# Side-chain edits in a minibinder against an SCP2 domain protein

The starting design is a 65-residue minibinder that lies against a mostly helical surface of an SCP2 domain-containing protein from Hyphomicrobiales. Every structure and binding effect described here is computed, not measured.

Target: MTPSPDATDDAVTRAFAGLPALLDEAPRLVARGRLLDCDCLIGPMARPFHAAIRAGRIVELAPSPVLMRSWRFSYRATPQAWSAYWQAEPKPGWHDLLALTKRGEAVLEGDLHPFMAHLQYFKDLLALPRQHFAAAVS

Starting design: MSLYLNLFGSLFDVDEFIRRSTRSELRLLARALEEELDGDDADDYTEEDVRDIKRFLRAVIRRLR

Predicted starting complex, target first:
């Protein structure tokens, strides 16, 4: 039985809400981003979070609406794409952030410098929910 | 003339990016791009995508010399 679109959106939103705690438990990843200071939007397409990243840690994660907040870049994807991305064994093309944009499932926009300059950091950061997401949904 | 790539749905000015980047950022990026090209995911890229990623990587490596 396929979850409703609302249930998938809720599960994805909860996964993003837990991201700062997951990152705090990944000191090697934090250290990789030690030169990164960046405000960005990350999350579901319609309701992304505003993340304030300082020295590789998420020091604030604010839910939508994000009006009146500045940000440098945005990476947003459909809840269905995030769900596929976080499967334990995602299909090829569904476990890669850059492939998701080619599929039209994700949108990368804005000042792309911090994203591309720290590409591996963001790949690892946005994959953190993979360790628990599929088990929680089963 | 600047090198522009359509990186996954967004136009991207590679020369401006490199000018704004530190050597440490470029070293980390070079490793990430090499992994994009060597991984099992490379089969999901078109020949055009692979060519663009290689052009980006070459520009980064040239700056690091």
């Amino acid at each position: 039985m396929t979850p409703s679109p609302d249930a998938t959106d809720d599960a994805v939103t909860r996964a993003f809400a837990g991201l700062p705690a997951l990152l705090d438990e990944a000191p090697r990843l934090v250290a990789r981003g030690r030169l990164l200071d960046c405000d960005c939007l990350i999350g579901p397409m319609a309701r992304p979070f505003h993340a304030a990243i300082r020295a590789g840690r998420i020091v604030e994660l604010a839910p939508s609406p994000v009006l009146m907040r500045s940000w440098r870049f945005s990476y947003r994807a459909t809840p269905q794409a995030w769900s596929a991305y976080w499967q334990a064994e995602p299909k090829p093309g569904w476990h890669d952030l850059l492939a998701l944009t080619k599929r039209g499932e994700a949108v990368l926009e804005g000042d792309l410098h911090p994203f591309m300059a720290h590409l591996q950091y963001f790949k690892d950061l946005l994959a953190l929910p993979r360790q628990h997401f599929a088990a929680a949904v089963s | 003339m600047s090198l522009y790539l359509n990186l996954f749905g967004s136009l991207f000015d590679v020369d401006e990016f490199i000018r704004r980047s530190t050597r440490s950022e470029l070293r980390l990026l070079a490793r990430a791009l090499e992994e994009e090209l060597d991984g099992d995911d490379a089969d999901d890229y078109t020949e055009e995508d692979v060519r663009d990623i290689k052009r980006f990587l070459r520009a980064v490596i040239r700056r690091l010399r």

Binder Phe8, Phe12, Phe17, Leu29 and Phe56 cover a largely hydrophobic patch formed by target Leu98, Leu112, His113, Met116, Ala117 and Leu119. Around it, binder Arg20, Glu36 and Asp49 form salt bridges with target Asp111, Lys123 and Lys102, respectively. This design is the first lead, and each mutant is made from the current lead and compared with it.

## 1. Phe8Arg + Phe17Ala + Leu29Ile

Phe8Arg + Phe17Ala + Leu29Ile is predicted to bind more weakly. In the lead, Phe8 covers target Leu98, Phe17 covers target His113, Met116 and Ala117, and Leu29 meets target Leu119. The mutant cannot be placed reliably. Losing aromatic packing is a plausible cause, though no edit is isolated.

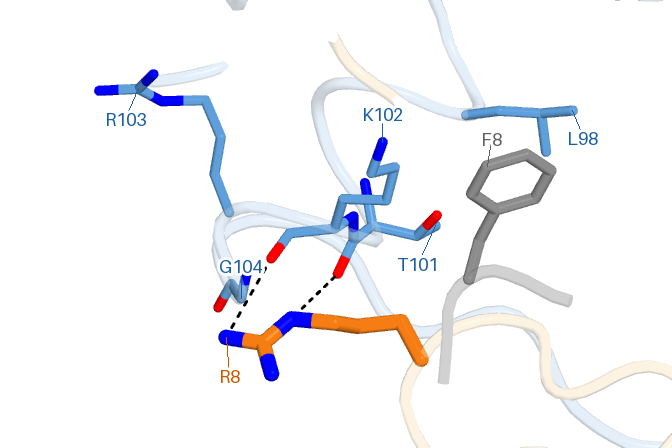
Phe8Arg, with the old side chain gray, the new one orange, and target residues including Leu98 and Thr101 blue. Only one of the repeated predictions is pictured each time, with dashes for its possible hydrogen bonds; a bond that most other predictions lack is treated as absent in the text.

## 2. Ser2Asn

Ser2Asn is expected to enhance affinity greatly and is carried forward. Neither side chain at this loop position holds a lasting target contact. Elsewhere, binder Asn6 gains a backbone hydrogen bond to target Lys102, while hydrogen bonds to target Gly93 and His95 disappear. These changes do not explain so large a gain.

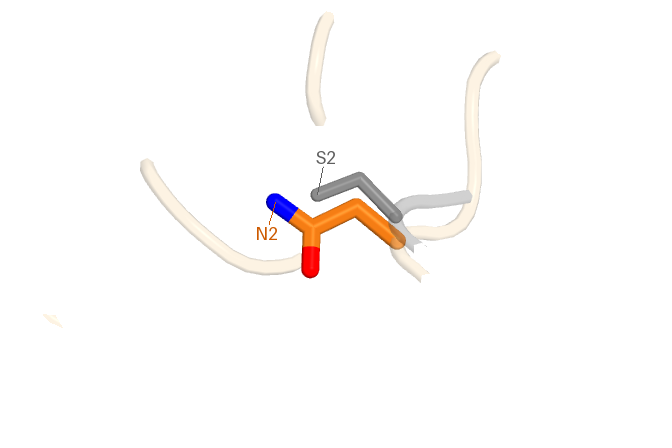
Ser2Asn, with no target residue near enough to draw.

## 3. Leu7Asp + Phe8His + Leu29Asp

Leu7Asp + Phe8His + Leu29Asp underperforms severely in silico. In the lead, Leu7 grazes target Leu98, Phe8 nestles among target Leu98, Leu108, Leu112 and Met116, and Leu29 also meets that methionine. No dependable pose emerges for the mutant, probably because this nonpolar surface cannot compensate for stripping water from charged and polar groups.

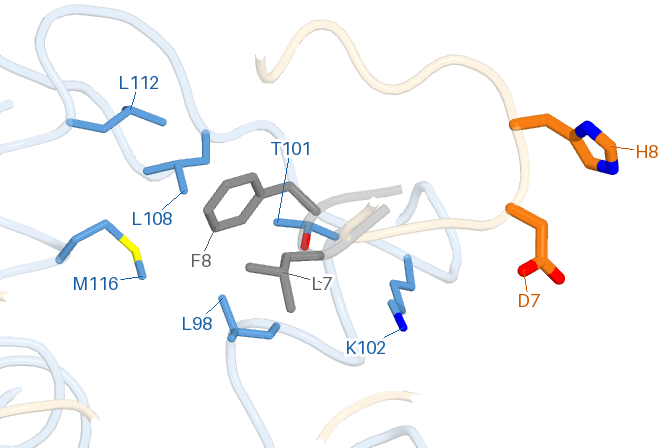
Phe8His and Leu7Asp near target Leu98, Leu108, Leu112 and Met116.

## 4. Leu28Val + Asp44Asn + Tyr45Gln

Leu28Val + Asp44Asn + Tyr45Gln is expected to reduce affinity. Binder Asp44 rests against target His95, and binder Tyr45 hydrogen-bonds to target Lys123, whereas their replacements only skim the surface. Position 28 stays marginal, and the binder shifts. The lost contacts may have helped to position it.

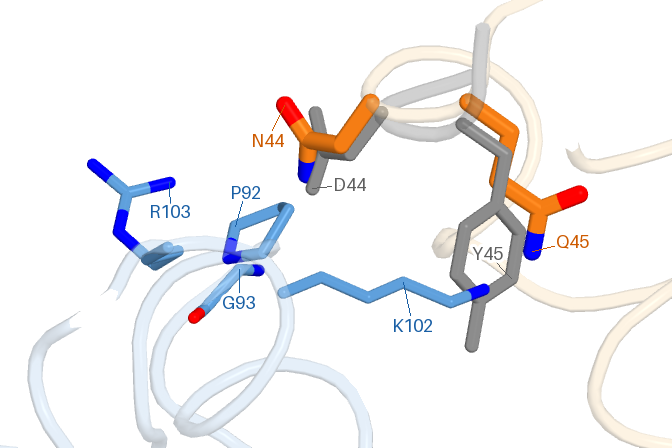
Asp44Asn and Tyr45Gln with target Pro92, Gly93, Lys102 and Arg103.

## 5. Phe17Ser + Ser21Gly + Leu28Ala

Much weaker binding is predicted for Phe17Ser + Ser21Gly + Leu28Ala. In the first helix, serine cannot reproduce the ring's packing against target Leu112, His113 and Met116. In the following loop, glycine forfeits the hydrogen bond to target His113, while position 28 remains peripheral. Together, the smaller residues probably leave this patch poorly covered.

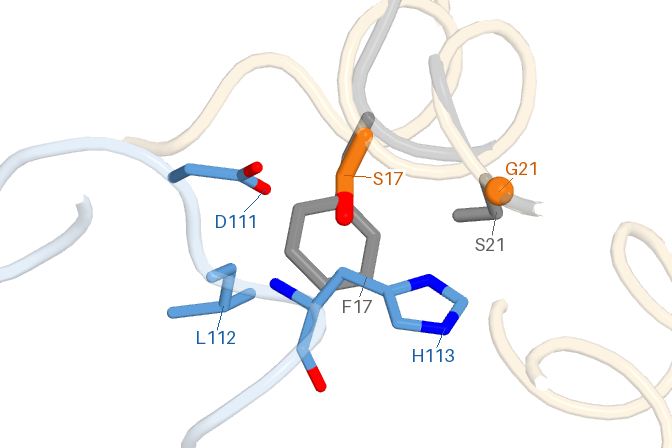
Phe17Ser and Ser21Gly beside target Asp111, Leu112 and His113.

## 6. Asn6His + Phe17Leu + Arg20Gln

Asn6His + Phe17Leu + Arg20Gln falls far below the current lead in silico. Binder His6 lacks the backbone hydrogen bond to target Lys102, and position 20 makes only glancing contact before and after. Binder Leu17 retains packing with target His113 but not Leu112 or Met116, suggesting that leucine covers too little, although its share of the loss is unknown.

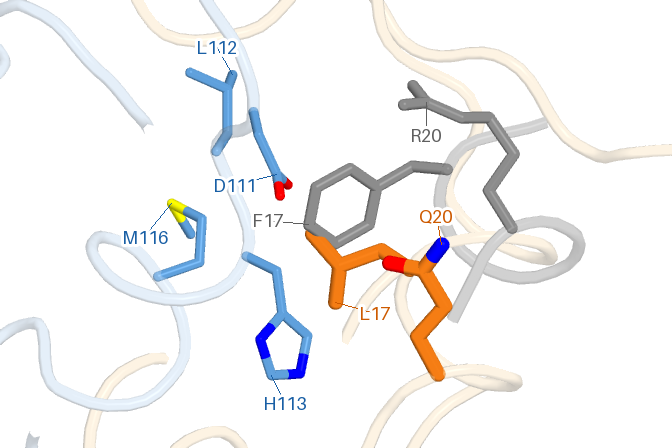
Phe17Leu and Arg20Gln with target Asp111, Leu112, His113 and Met116.

## 7. Asp43Tyr

Asp43Tyr is predicted to bind much more weakly. The aspartate, in the third helix, has no persistent target partner, and tyrosine merely brushes target Pro92. Binder Ala32 gains contact with target Leu119, while binder Asn6 loses its bond to target Lys102. The contacts leave the size of the drop unexplained.

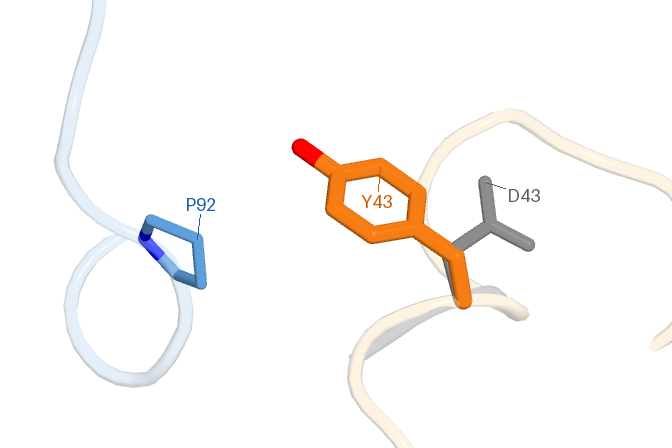
Asp43Tyr next to target Pro92.

## 8. Leu29Thr + Glu36Met + Asp43Tyr

Leu29Thr + Glu36Met + Asp43Tyr outperforms the current lead in silico, and all three edits are kept. In the second helix, Thr29 replaces packing against target Met116 with a hydrogen bond to its backbone. Binder Met36 reaches target Leu98, giving up glutamate's contact with target Leu119 and salt bridge to target Lys123. Binder Tyr43 now rests on target Pro92. Because Asp43Tyr alone is strongly unfavorable, either its effect depends on context or the other edits outweigh it.

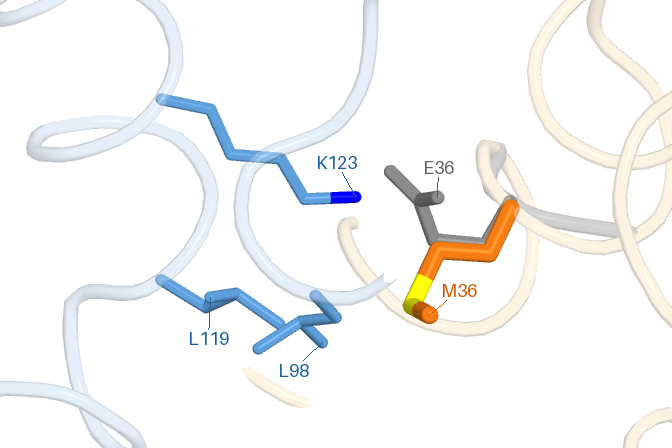
Glu36Met among target Leu98, Leu119 and Lys123.

## 9. Phe17Tyr

Phe17Tyr is expected to reduce affinity. The ring still meets target His113 and Met116, but a hydrogen bond to the backbone of target Ala117 replaces packing there. Binder Thr29 loses its hydrogen bond, and binder Asp49 its packing against target Lys102. Accommodating the hydroxyl may cost more than its bond returns.

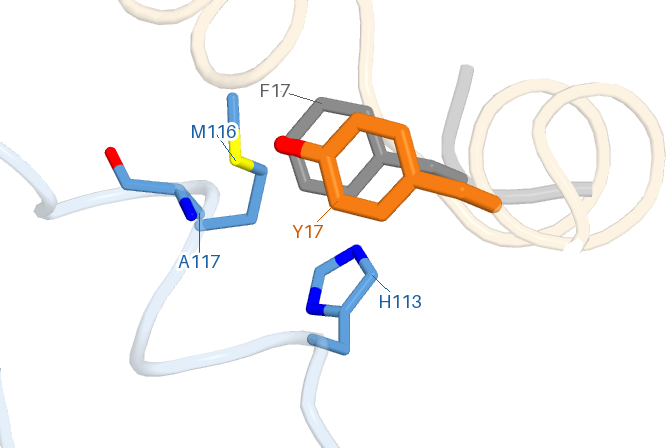
Phe17Tyr with target His113, Met116 and Ala117.

## 10. Met36Phe

Met36Phe underperforms in silico. Methionine lies against target Leu98, whereas phenylalanine only grazes target Asp96 and Lys123, and binder Phe12 loses its packing with target Met116. A flexible chain seems to reach a spot that a rigid ring misses, although both are hydrophobic.

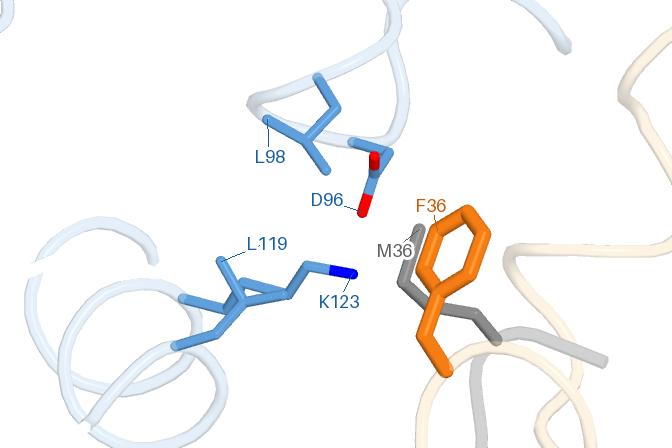
Met36Phe near target Asp96, Leu98, Leu119 and Lys123.

## 11. Glu25Phe

Weaker binding is predicted for Glu25Phe. The glutamate, in the second helix, leans on target Ala117. Phenylalanine instead engages target Leu112, His113 and Met116, and the binder adopts a different pose. The new ring may compete for surface that binder Phe12 and Phe17 already cover.

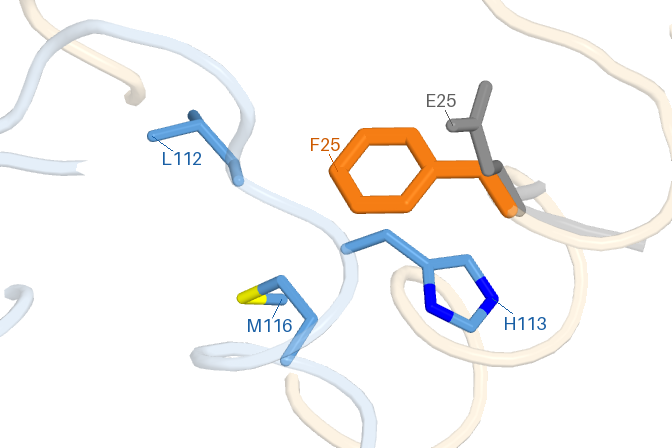
Glu25Phe with target Leu112, His113 and Met116.

## 12. Leu7Phe

Leu7Phe is predicted to bind more tightly and becomes the current lead. Leucine, in the first strand, only skims target Leu98 and Lys102, while phenylalanine settles against target Leu98 and Met116. Binder Phe8 gains packing and a backbone-to-backbone hydrogen bond with target Lys102, though binder Tyr45 loses its bond to target Asp96. The larger ring appears to fill unused hydrophobic space.

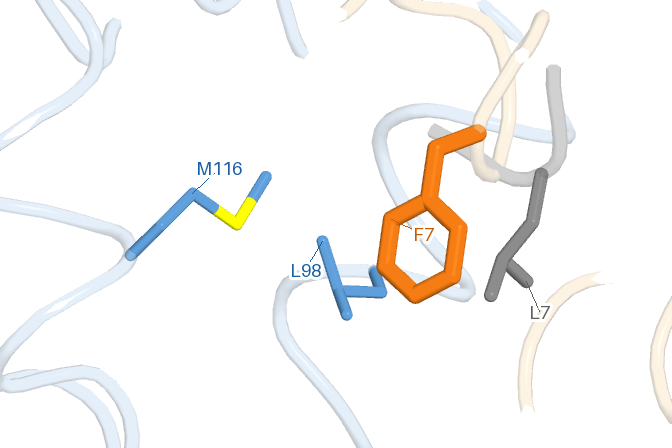
Leu7Phe beside target Leu98 and Met116.

## 13. Glu25Arg

Glu25Arg is expected to reduce affinity sharply. Glutamate contacts target Ala117 in the lead, but the mutant yields no trustworthy pose for comparison. A long, positively charged side chain may fit poorly here, though size and charge cannot be separated.

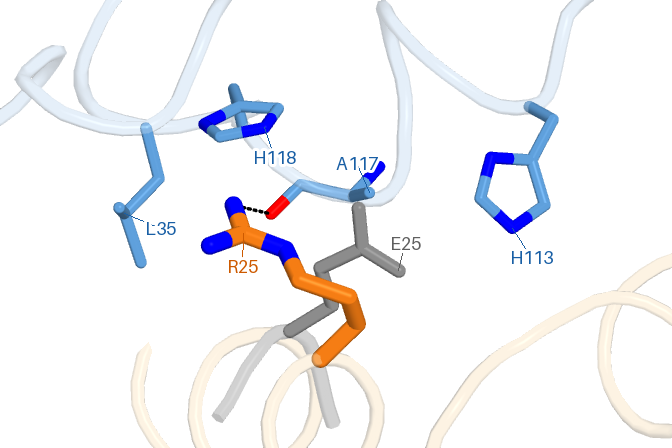
Glu25Arg with target Leu35, His113, Ala117 and His118.

## 14. Glu35Arg

Glu35Arg leaves predicted affinity essentially unchanged and is not kept. From the second helix, arginine lies along target Gln120, which glutamate scarcely reaches. Closer contact with this polar residue apparently adds little.

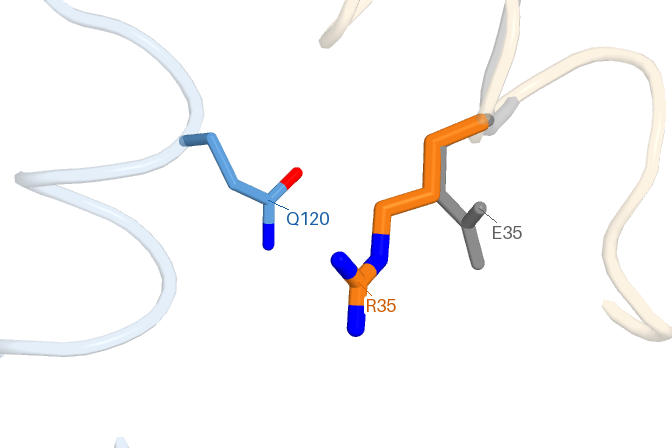
Glu35Arg next to target Gln120.

## 15. Met36Gln

Met36Gln underperforms by a wide margin in silico. Glutamine trades packing against target Leu98 for a hydrogen bond to target Lys123, and binder Phe8 loses packing with target Lys102. Since glutamine resembles methionine in length and flexibility, nonpolar character probably matters here as well as shape.

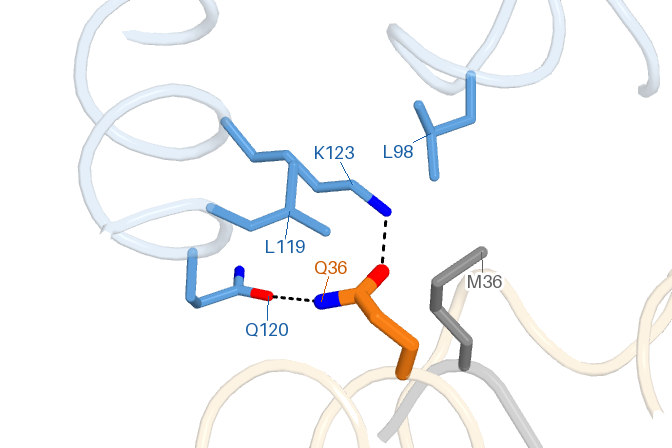
Met36Gln among target Leu98, Leu119, Gln120 and Lys123.

## 16. Glu25Asn

Glu25Asn performs about as well as the current lead in silico, and the lead stands. Asparagine contacts target His113 instead of Ala117, which binder Leu28 now covers, while binder Phe7 loses its hold on target Leu98. Negative charge thus seems dispensable at position 25, and bulk may explain the phenylalanine and arginine results.

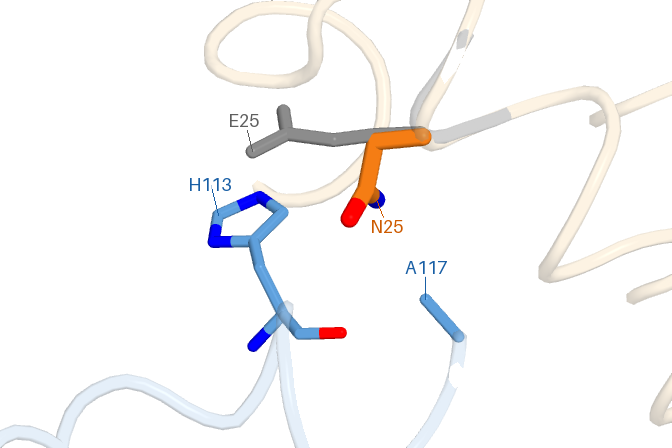
Glu25Asn with target His113 and Ala117.

## 17. Ser21Asn

Ser21Asn is predicted to bind far more weakly. Serine hydrogen-bonds to target His113, whereas asparagine simply presses against it. The short hydroxyl side chain probably offers a geometry that the longer amide cannot match. Binder Asp41 also comes close to target Asp96, which may add repulsion.

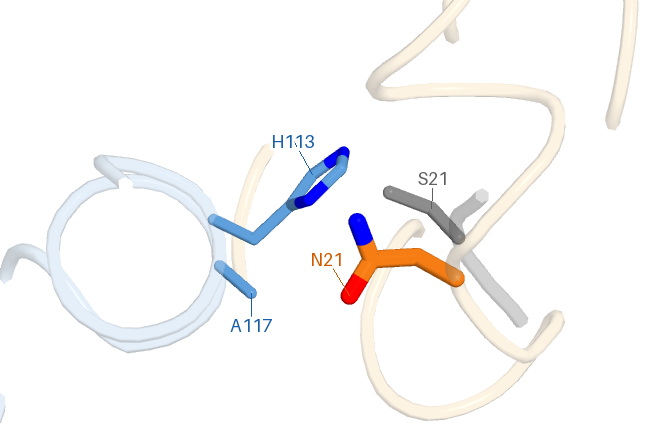
Ser21Asn beside target His113 and Ala117.

## 18. Phe7Thr + Gly9Val + Ala32His

A large loss of affinity is expected for Phe7Thr + Gly9Val + Ala32His. In the lead, Phe7 covers target Leu98 and Met116, Gly9 passes near target Thr101 and Lys102, and Ala32 sits against target Leu119. The mutant has no reliable placement. Lost packing, loop strain and crowding could each contribute.

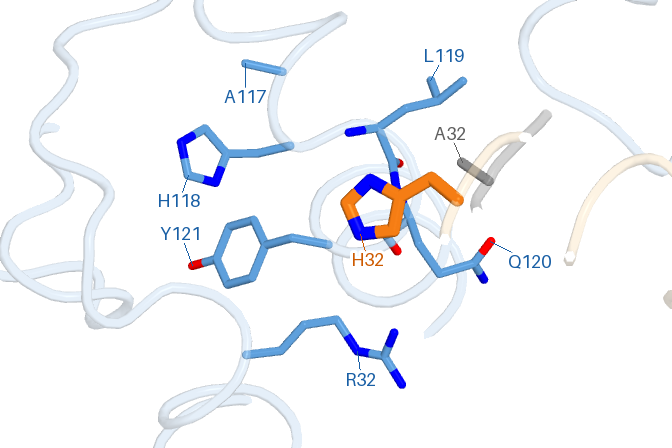
Ala32His with target residues including His118, Leu119 and Gln120.

## 19. Met1Gln

Met1Gln makes no appreciable difference in silico and is not adopted. Neither residue engages the target consistently, as might be expected at a free chain end.

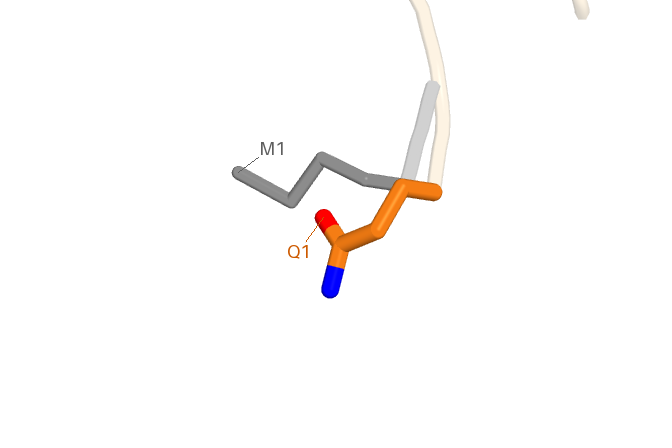
Met1Gln, with no target residue near enough to draw.

## The final design and what the target favors

The best design overall is mutant 12, which carries Ser2Asn + Leu7Phe + Leu29Thr + Glu36Met + Asp43Tyr. It far outperforms the starting design in silico, and its interface is modelled with confidence.

Final design: MNLYLNFFGSLFDVDEFIRRSTRSELRLTARALEEMLDGDDAYDYTEEDVRDIKRFLRAVIRRLR

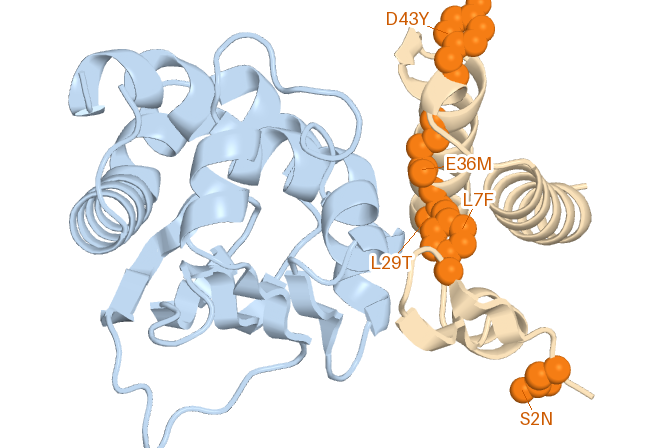
The final complex, with the target pale blue, the binder pale orange and side chains that differ from the start as orange spheres.

The predictions favor nonpolar coverage of target Leu98, Leu112, Met116 and Ala117, supplied by binder phenylalanines at positions 7, 8, 12 and 17 and a flexible methionine at 36. Single edits support the choices at 7, 17 and 36, while the others rest on contacts or combined edits. Binder Asn2 is also favored, for reasons the contacts do not reveal.

Among polar contacts, the hydrogen bond from binder Ser21 to target His113 has the clearest support. The final model also bonds binder Phe8 through its backbone to target Thr101 and Lys102, and binder Thr29 to the backbone of target Met116. Binder Arg20 and Asp49 pair with target Asp111 and Lys102.

The predictions disfavor small or polar replacements across the hydrophobic patch, a hydroxyl on binder Phe17, an amide at position 21, a ring or amide at 36, and bulky residues at 25, where glutamate or asparagine serves. Overall, they favor filling unused hydrophobic space while preserving the packing and hydrogen bond around target His113.